# Substitutions in a minibinder against a Hyphomonadaceae Fe2OG dioxygenase domain-containing protein

The target was an Fe2OG dioxygenase domain-containing protein from Hyphomonadaceae.

Target sequence: MTTRSLFPTLIRTESLGAADLATRLEHVCWVLAEDDQAGNEWCEKQGYGGYTSYASLDDLPERFPEFAELKALLDPIAASFAEELLWDMAGLSLQLDAIWVNILEPDFGHSNHIHPGSVISGTFYVAIPDGAARLKLEDPRLSRMMAAPQLRDDVPEDRQRFVYLAPEAGQAIMWESWLRHEVPPNMGEEPRVSISFNYALKRA

Starting binder sequence: MKREDLERMTLAEVYENIADIIAEAQYVVLNPGAKLSPESVEVLELVIDYYKDDPEAKYANRFLAEALEVSRQ

Co-folded model of the target and the binder:
């Protein structure tokens, strides 16, 4: 008798070894939060607890050398992840499609959703104070499990239906874009600063 | 799916609801000669139009519009 594990979900974590870049990015993120009027107006209208550039700016690597430098570090990681995922890339290229700032104030989180047209999504963690929100990942099969009984409290990570990752400043985490994720409320006393991104496939 | 359905859903709920059509769109974009079903075209045109002025939908609408354009060729 044997039991097999099938359909693994891959998560890529990389420490970028770029503490100086993370410090410079943190400064730029706060400049954006102060100066991006359209982004702040959108955040107020939507009830976003803090600041995001998601709806207001689409050109951060062109505006700031710090974001261009981050893109240059992320691009080979995303390409390496696509290779590990065993994608047939013939005639295709993987391109950064969106990159944006998130600053989450204490007691606020961010709702889970998927990104149509994106194939790899991720976050680079800029400033993660003690008690800051983790990344919550959801088993992609959950909607088909509604009749299944609850799991025990002590199951291994790869058997859980929700996985919580506690990333550190200077790390990037990447996943396939169909994976549902969220940022639970920030239980810390300081803002949480991160930079999220999506990669899309284009015909070459 | 009808316009009245969109009126009672969040953007995220809409994308979850049409996930199979989004997958069809991606297949069409990446595979020359593939075409969207007429039913999928109708739904995508509705969703794009409904959210045409929503900044949160701009990236998705660009992608879905690309699928429609490729399918017409």
């Amino acid at each position: 008798m044997t039991t097999r594990s099938l359909f693994p979900t891959l998560i890529r974590t990389e420490s970028l070894g770029a503490a100086d870049l993370a410090t410079r990015l943190e400064h730029v993120c706060w400049v954006l939060a102060e100066d991006d009027q359209a982004g702040n107006e959108w955040c107020e209208k939507q009830g976003y607890g803090g600041y995001t550039s998601y709806a207001s700016l689409d050109d951060l690597p062109e505006r700031f050398p710090e974001f261009a430098e981050l893109k240059a570090l992320l691009d080979p990681i995303a390409a390496s992840f696509a290779e590990e995922l065993l994608w047939d890339m013939a005639g295709l290229s993987l391109q950064l499609d969106a990159i944006w700032v998130n600053i989450l104030e204490p007691d606020f989180g961010h709702s889970n959703h998927i990104h149509p047209g994106s194939v790899i999504s991720g976050t680079f963690y800029v400033a993660i104070p003690d008690g800051a929100a983790r990344l919550k990942l959801e088993d992609p099969r959950l909607s088909r499990m509604m009749a299944a009984p609850q799991l025990r409290d002590d199951v291994p990570e790869d058997r859980q239906r929700f996985v919580y990752l506690a990333p550190e400043a200077g790390q990037a985490i990447m996943w396939e874009s169909w994976l549902r994720h969220e940022v639970p409320p920030n239980m810390g006393e300081e803002p949480r600063v991160s930079i999220s991104f999506n990669y899309a496939l284009k015909r070459a | 799916m009808k316009r009245e359905d969109l009126e009672r859903m969040t953007l995220a709920e809409v994308y979850e609801n049409i996930a199979d059509i989004i997958a069809e769109a991606q297949y069409v974009v990446l595979n020359p000669g593939a075409k969207l079903s007429p039913e999928s075209v109708e739904v995508l045109e509705l969703v794009i139009d409904y959210y045409k002025d929503d900044p949160e939908a701009k990236y998705a609408n660009r992608f879905l519009a690309e699928a429609l354009e490729v399918s017409r060729q």

All structures and outcomes here were computed from predicted binding interfaces, not measured.

## E16I+L30A

For binding to the target, E16I+L30A was predicted to be detrimental. In the starting binder's second helix, Glu16 formed a salt bridge with target Arg180, and Leu30 rested against target Leu92 and Leu201. The variant could not be placed reliably on the target, so its contacts were unknown. Losing either the charge pair or the hydrophobic bulk could have hurt, and the starting design remained the running best.

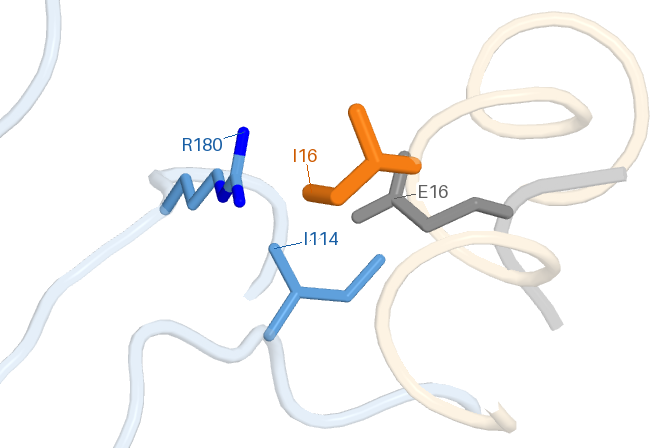
E16I with target Ile114 and Arg180, showing the old side chain in gray, the new one in orange and target residues in blue. Dashes in these pictures mark polar contacts in a single prediction; the text counts only contacts that most of the models share.

## Y15E+A60M

The binder bearing Y15E+A60M was predicted to stick to the target about as well as the running best, and was not carried forward. Glu15, in the binder's second helix, met target Ile114 and Pro116 as tyrosine had. Met60, in its fourth helix, kept alanine's contact with Pro116. Both new side chains are flexible and may have adapted to this nonpolar patch, although opposing effects could also have cancelled.

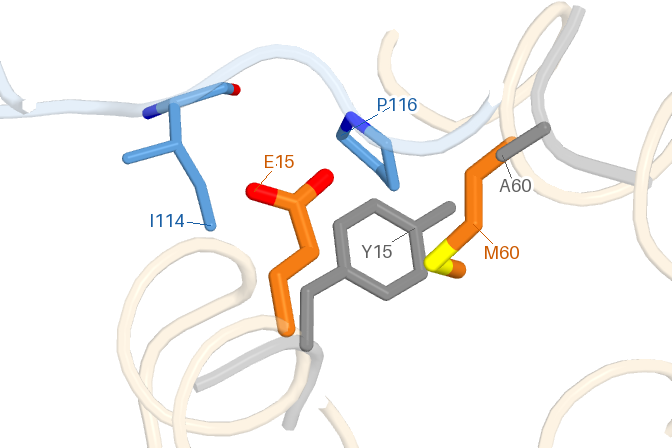
Y15E and A60M with target Ile114 and Pro116.

## L30V+V41T

The modeled complex suggested that L30V+V41T left binding essentially unchanged from the running best. Binder Val30 still reached target Leu92 and Leu201, so a smaller hydrophobic residue seemed sufficient. Position 41, in the binder's third helix, made no consistent target contact before or after. Binder Arg62 gained a hydrogen bond to the backbone of target Asp97 without evident net benefit, and the variant was set aside.

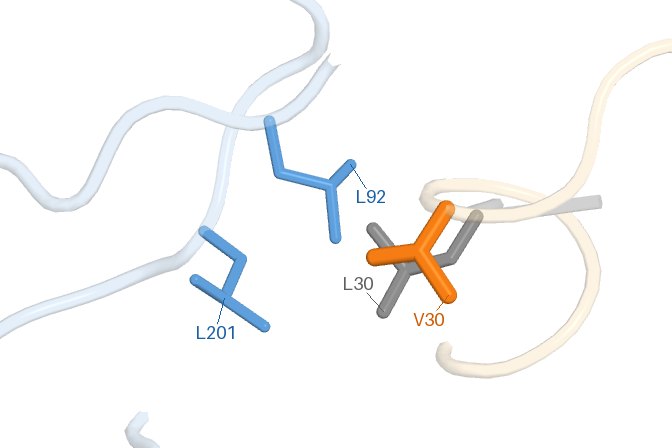
L30V with target Leu92 and Leu201.

## A12Q+V70Y

With A12Q+V70Y made, recognition of the target was predicted to improve greatly. Ala12, in the binder's second helix, had touched only target His113. Glutamine kept that contact, reached target Ile114 and hydrogen-bonded to its backbone, a task suited to a long side chain ending in an amide.

In the binder's fourth helix, Val70 had only grazed target Arg203, whereas Tyr70 lay against it, as aromatic rings often do with arginine. The backbone of binder Val28 also gained a hydrogen bond to Arg203. Either substitution or both could have supplied the gain, and both were carried forward in the new running best.

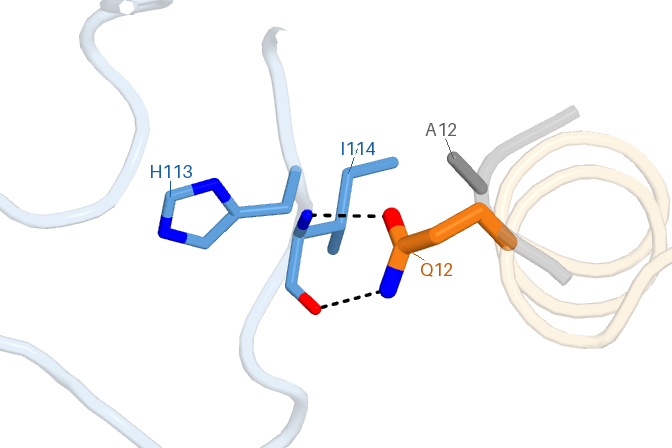
A12Q with target His113 and Ile114.

## E16I+F63Y

With E16I+F63Y, the modeled binder appeared to hold the target less tightly than the running best. Binder Ile16 kept glutamate's contact with target Ile114 but could not replace its salt bridge to Arg180. In the binder's fourth helix, Phe63 had covered target Pro116 and Gly117, while tyrosine met only Gly117. Binder Glu56 also lost contact with target Trp42. The missing charge or a poorly accommodated hydroxyl might have been responsible, and neither substitution was kept.

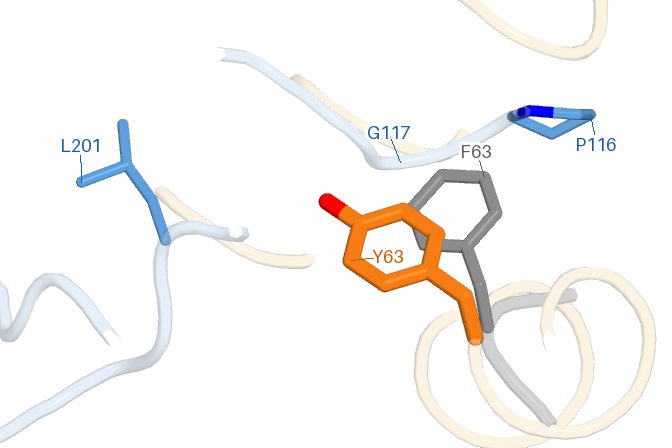
F63Y with target Pro116, Gly117 and Leu201.

## Y15A+L30E

Computational scoring placed Y15A+L30E far below the running best, and it was dropped. Binder Tyr15 had leaned on target Pro116, but alanine only brushed that residue and Ile114. Binder Glu30 retained leucine's contact with target Leu92 and lost the one with Leu201. The pair probably suffered from reduced packing at one site, a charge beside hydrophobic residues at the other, or both.

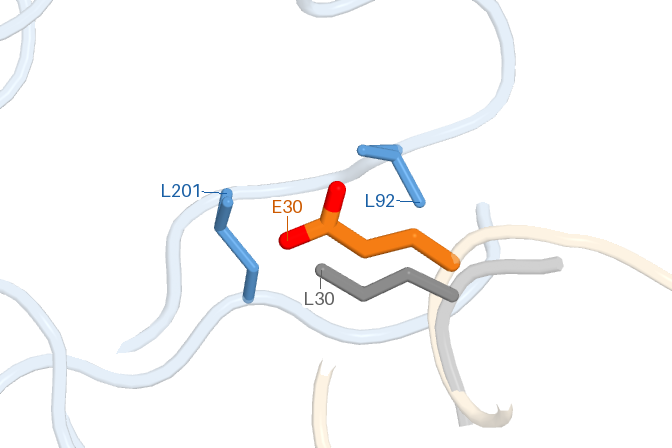
L30E with target Leu92 and Leu201.

## A60R+Y70R

A60R+Y70R was predicted to be strongly detrimental to binding and was not kept. Binder Arg60 traded alanine's contact with target Pro116 for one with His113, plus hydrogen bonds to target Tyr54 and the Ile114 backbone. Binder Arg70 lost tyrosine's hold on target Arg203, plausibly through repulsion between like charges.

The backbones of binder Val28 and Val29 also lost their hydrogen bonds to Arg203, while binder Leu30 gained such a bond and left target Leu92. Binder Gln12 added a hydrogen bond to the backbone of target Asn112, and binder Leu64 reached Pro116. These additions apparently did not offset the disruption, a reminder that new hydrogen bonds need not improve an interface.

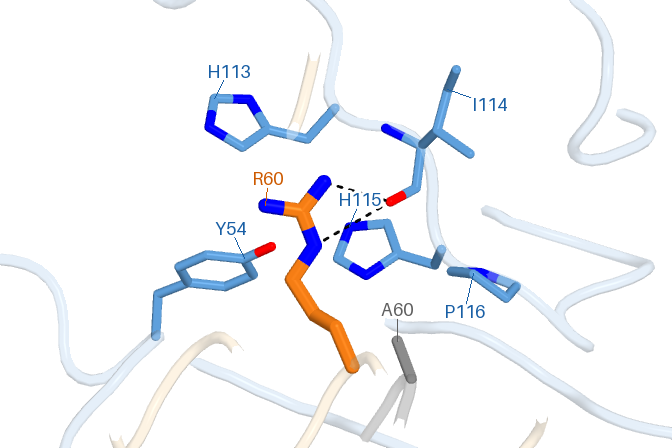
A60R with target Tyr54, His113, Ile114, His115 and Pro116.

## Y15F+A60P

The binder bearing Y15F+A60P was predicted to stick far worse than the running best, which stayed in place. Both binder positions still touched target Pro116, and only the contact between binder Glu56 and target Trp42 disappeared. Contacts alone thus explained little of so large a drop. Proline lacks a backbone amide hydrogen and may have distorted the binder's fourth helix, though its effect was not separated from the loss of the tyrosine hydroxyl.

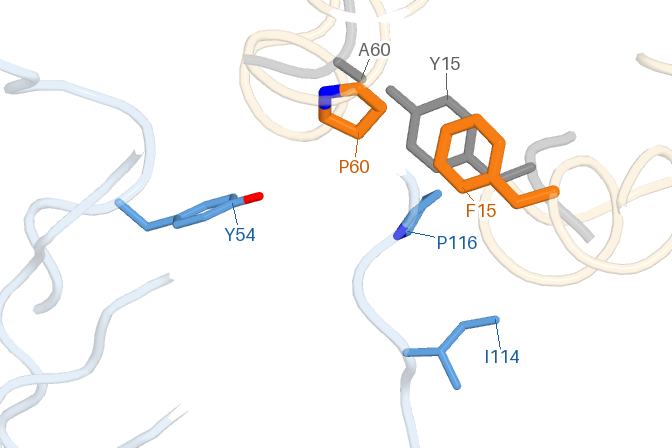
A60P and Y15F with target Tyr54, Ile114 and Pro116.

## Q12K+F63W

The modeled complex suggested that Q12K+F63W loosened binding relative to the running best. Binder Lys12 still touched target Ile114, but lacked glutamine's hydrogen bond to that backbone and its contact with target His113. Binder Trp63 covered target Pro116 and Gly117 as phenylalanine had. The visible losses pointed to position 12, although the larger ring could also have carried a cost. Neither substitution was retained.

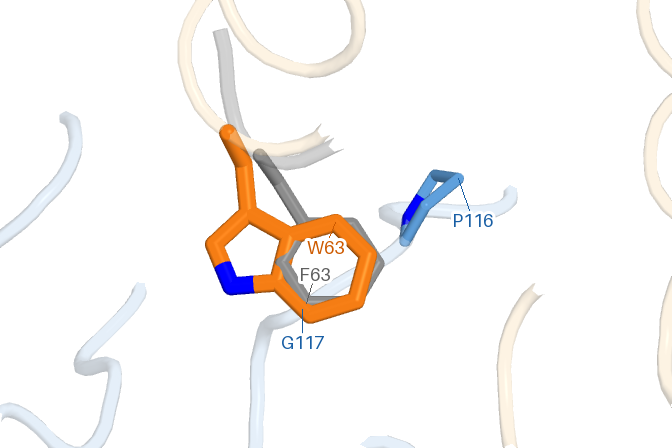
F63W with target Pro116 and Gly117.

## Q26I+L30V

Recognition of the target was predicted to deteriorate with Q26I+L30V, so the running best stood. Gln26, in the binder's second helix, had lightly touched target Gly117 and Val119, whereas isoleucine skimmed only Gly117. Binder Val30 again preserved the contacts with target Leu92 and Leu201. Since L30V had been tolerated alongside V41T, Q26I was the likelier cause, but such faint contacts offered little explanation.

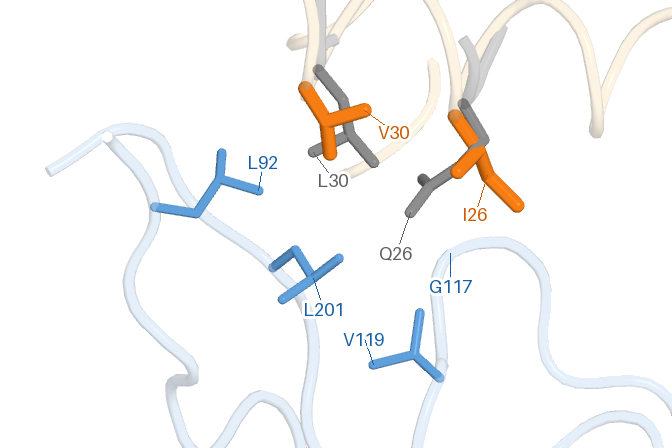
L30V and Q26I with target Leu92, Gly117, Val119 and Leu201.

## Y15I+P32I

With Y15I+P32I, the binder appeared in the prediction to bind less tightly, and the variant was discarded. Binder Ile15 kept tyrosine's contact with target Pro116. Ile32, in the loop after the binder's second helix, kept proline's contact with target Arg203. The contacts did not account for the decline, although removing proline may have made the loop less rigid.

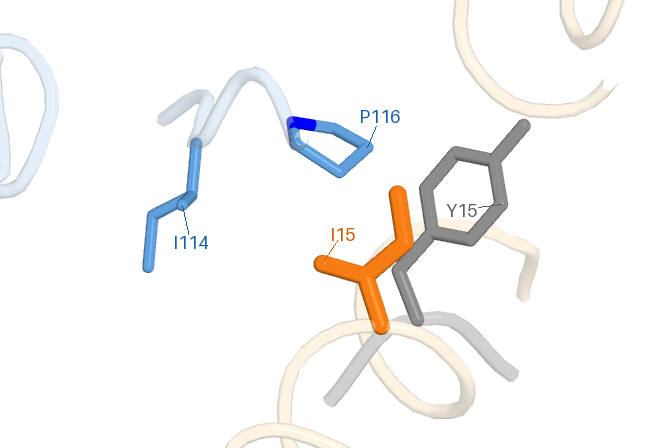
Y15I with target Ile114 and Pro116.

## V29A+P32Q

Scoring of the predicted complex put V29A+P32Q below the running best, and neither substitution was adopted. Late in the binder's second helix, Ala29 preserved valine's backbone hydrogen bond to target Arg203, which needs no particular side chain. Binder Gln32 made only glancing contact with Arg203, against which proline had sat. A looser fit around that arginine was a plausible cause.

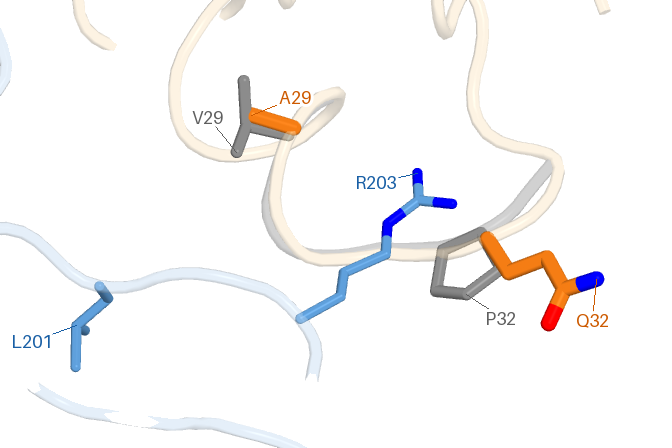
V29A and P32Q with target Leu201 and Arg203.

## Q12W+P32A

For predicted binding, Q12W+P32A was detrimental, leaving the running best unchanged. Binder Trp12 touched target His113 but lost both the packing and the backbone hydrogen bond that glutamine made with target Ile114. Binder Ala32, unlike proline, scarcely reached target Arg203. Bulk seemed a poor replacement for a well-placed amide, although the weakened loop contact could equally have mattered.

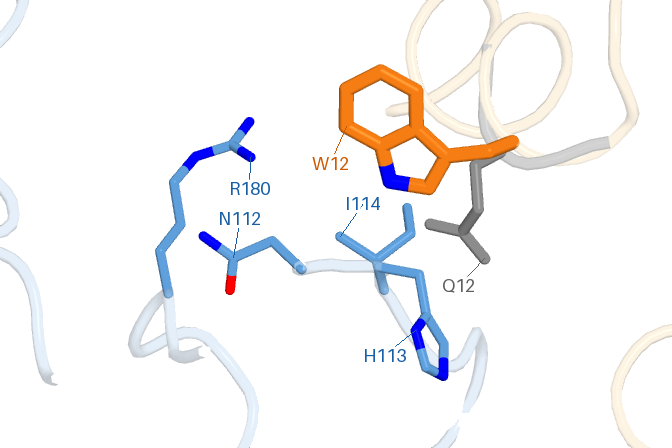
Q12W with target Asn112, His113, Ile114 and Arg180.

## Q12K+V29Y

The binder bearing Q12K+V29Y was expected to stick far worse than the running best and was rejected. This time binder Lys12 had no consistent target contact, giving up all of glutamine's interactions with target His113 and Ile114. Binder Tyr29 kept the backbone hydrogen bond to target Arg203 and added contact with target Lys202. Disengagement at position 12 probably contributed. Because lysine had stayed on Ile114 when paired with F63W, the bulky Tyr29 may also have shifted how the binder sat.

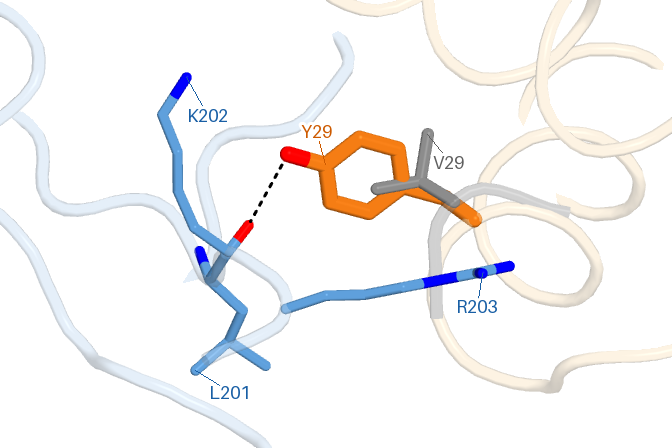
V29Y with target Leu201, Lys202 and Arg203.

## L30V+L64F

The modeled complex suggested that L30V+L64F tightened binding relative to the running best, and both substitutions were carried forward. Binder Val30 maintained leucine's contacts with target Leu92 and Leu201. In the binder's fourth helix, Leu64 had made no lasting target contact, while phenylalanine reached target Pro116. Aromatic rings pack well against proline, and neither earlier variant containing L30V had improved. L64F was therefore the likelier source of the gain, though it was never tested alone.

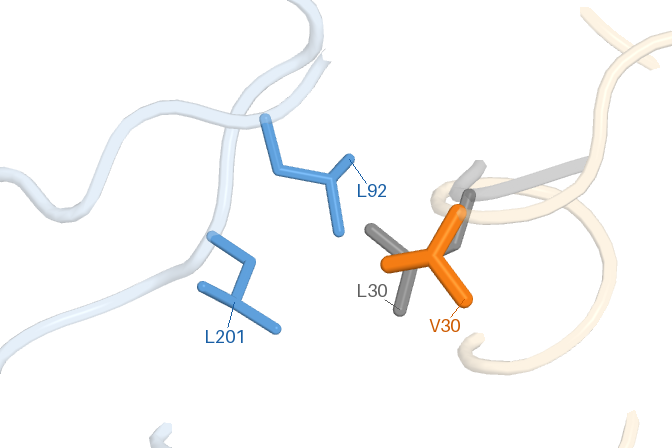
L30V with target Leu92 and Leu201.

## A12Q+L30V+L64F+V70Y

The best design overall carried A12Q+L30V+L64F+V70Y. It had a confidently modeled interface and was predicted to bind far better than the starting design.

Final binder sequence: MKREDLERMTLQEVYENIADIIAEAQYVVVNPGAKLSPESVEVLELVIDYYKDDPEAKYANRFFAEALEYSRQ

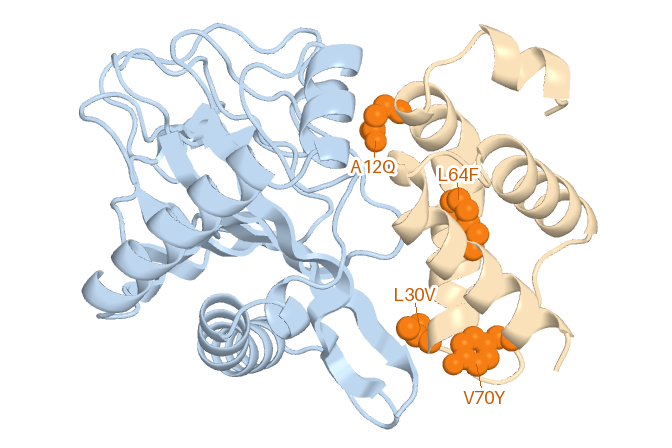
The whole final complex, with the target in pale blue, the binder in pale orange and the side chains that differ from the start as orange spheres.

## What the predictions favored

Along the target loop from His113 to Gly117, the predictions favored a backbone hydrogen bond beside nonpolar packing. Binder Gln12 supplied the bond, and binder Tyr15, Ile22, Ala60, Phe63 and Phe64 surrounded target Pro116. Binder Glu16 was also retained, although its salt bridge to target Arg180 was absent from the final model, where it touched Ile114.

Around target Arg203, the favored binder offered an aromatic Tyr70, a rigid Pro32 and backbone hydrogen bonds from Val28 and Val29. Nearby, leucine or valine at binder position 30 suited target Leu92 and Leu201. Unvaried binder residues completed the interface: Pro55, Glu56 and Tyr59 supplied packing, while Lys58, Arg62 and Glu66 formed salt bridges with target Asp58, Asp97 and Lys202, respectively.

Because substitutions came in pairs, individual cautions remained inferences. In the binder, the predictions argued against lysine or tryptophan at 12, isoleucine at 16 or 26, alanine or glutamate at 30, proline or arginine at 60, and arginine at 70. Every variant replacing Val29, Pro32 or Phe63 fared worse, as did those replacing Tyr15, except for the neutral Y15E+A60M.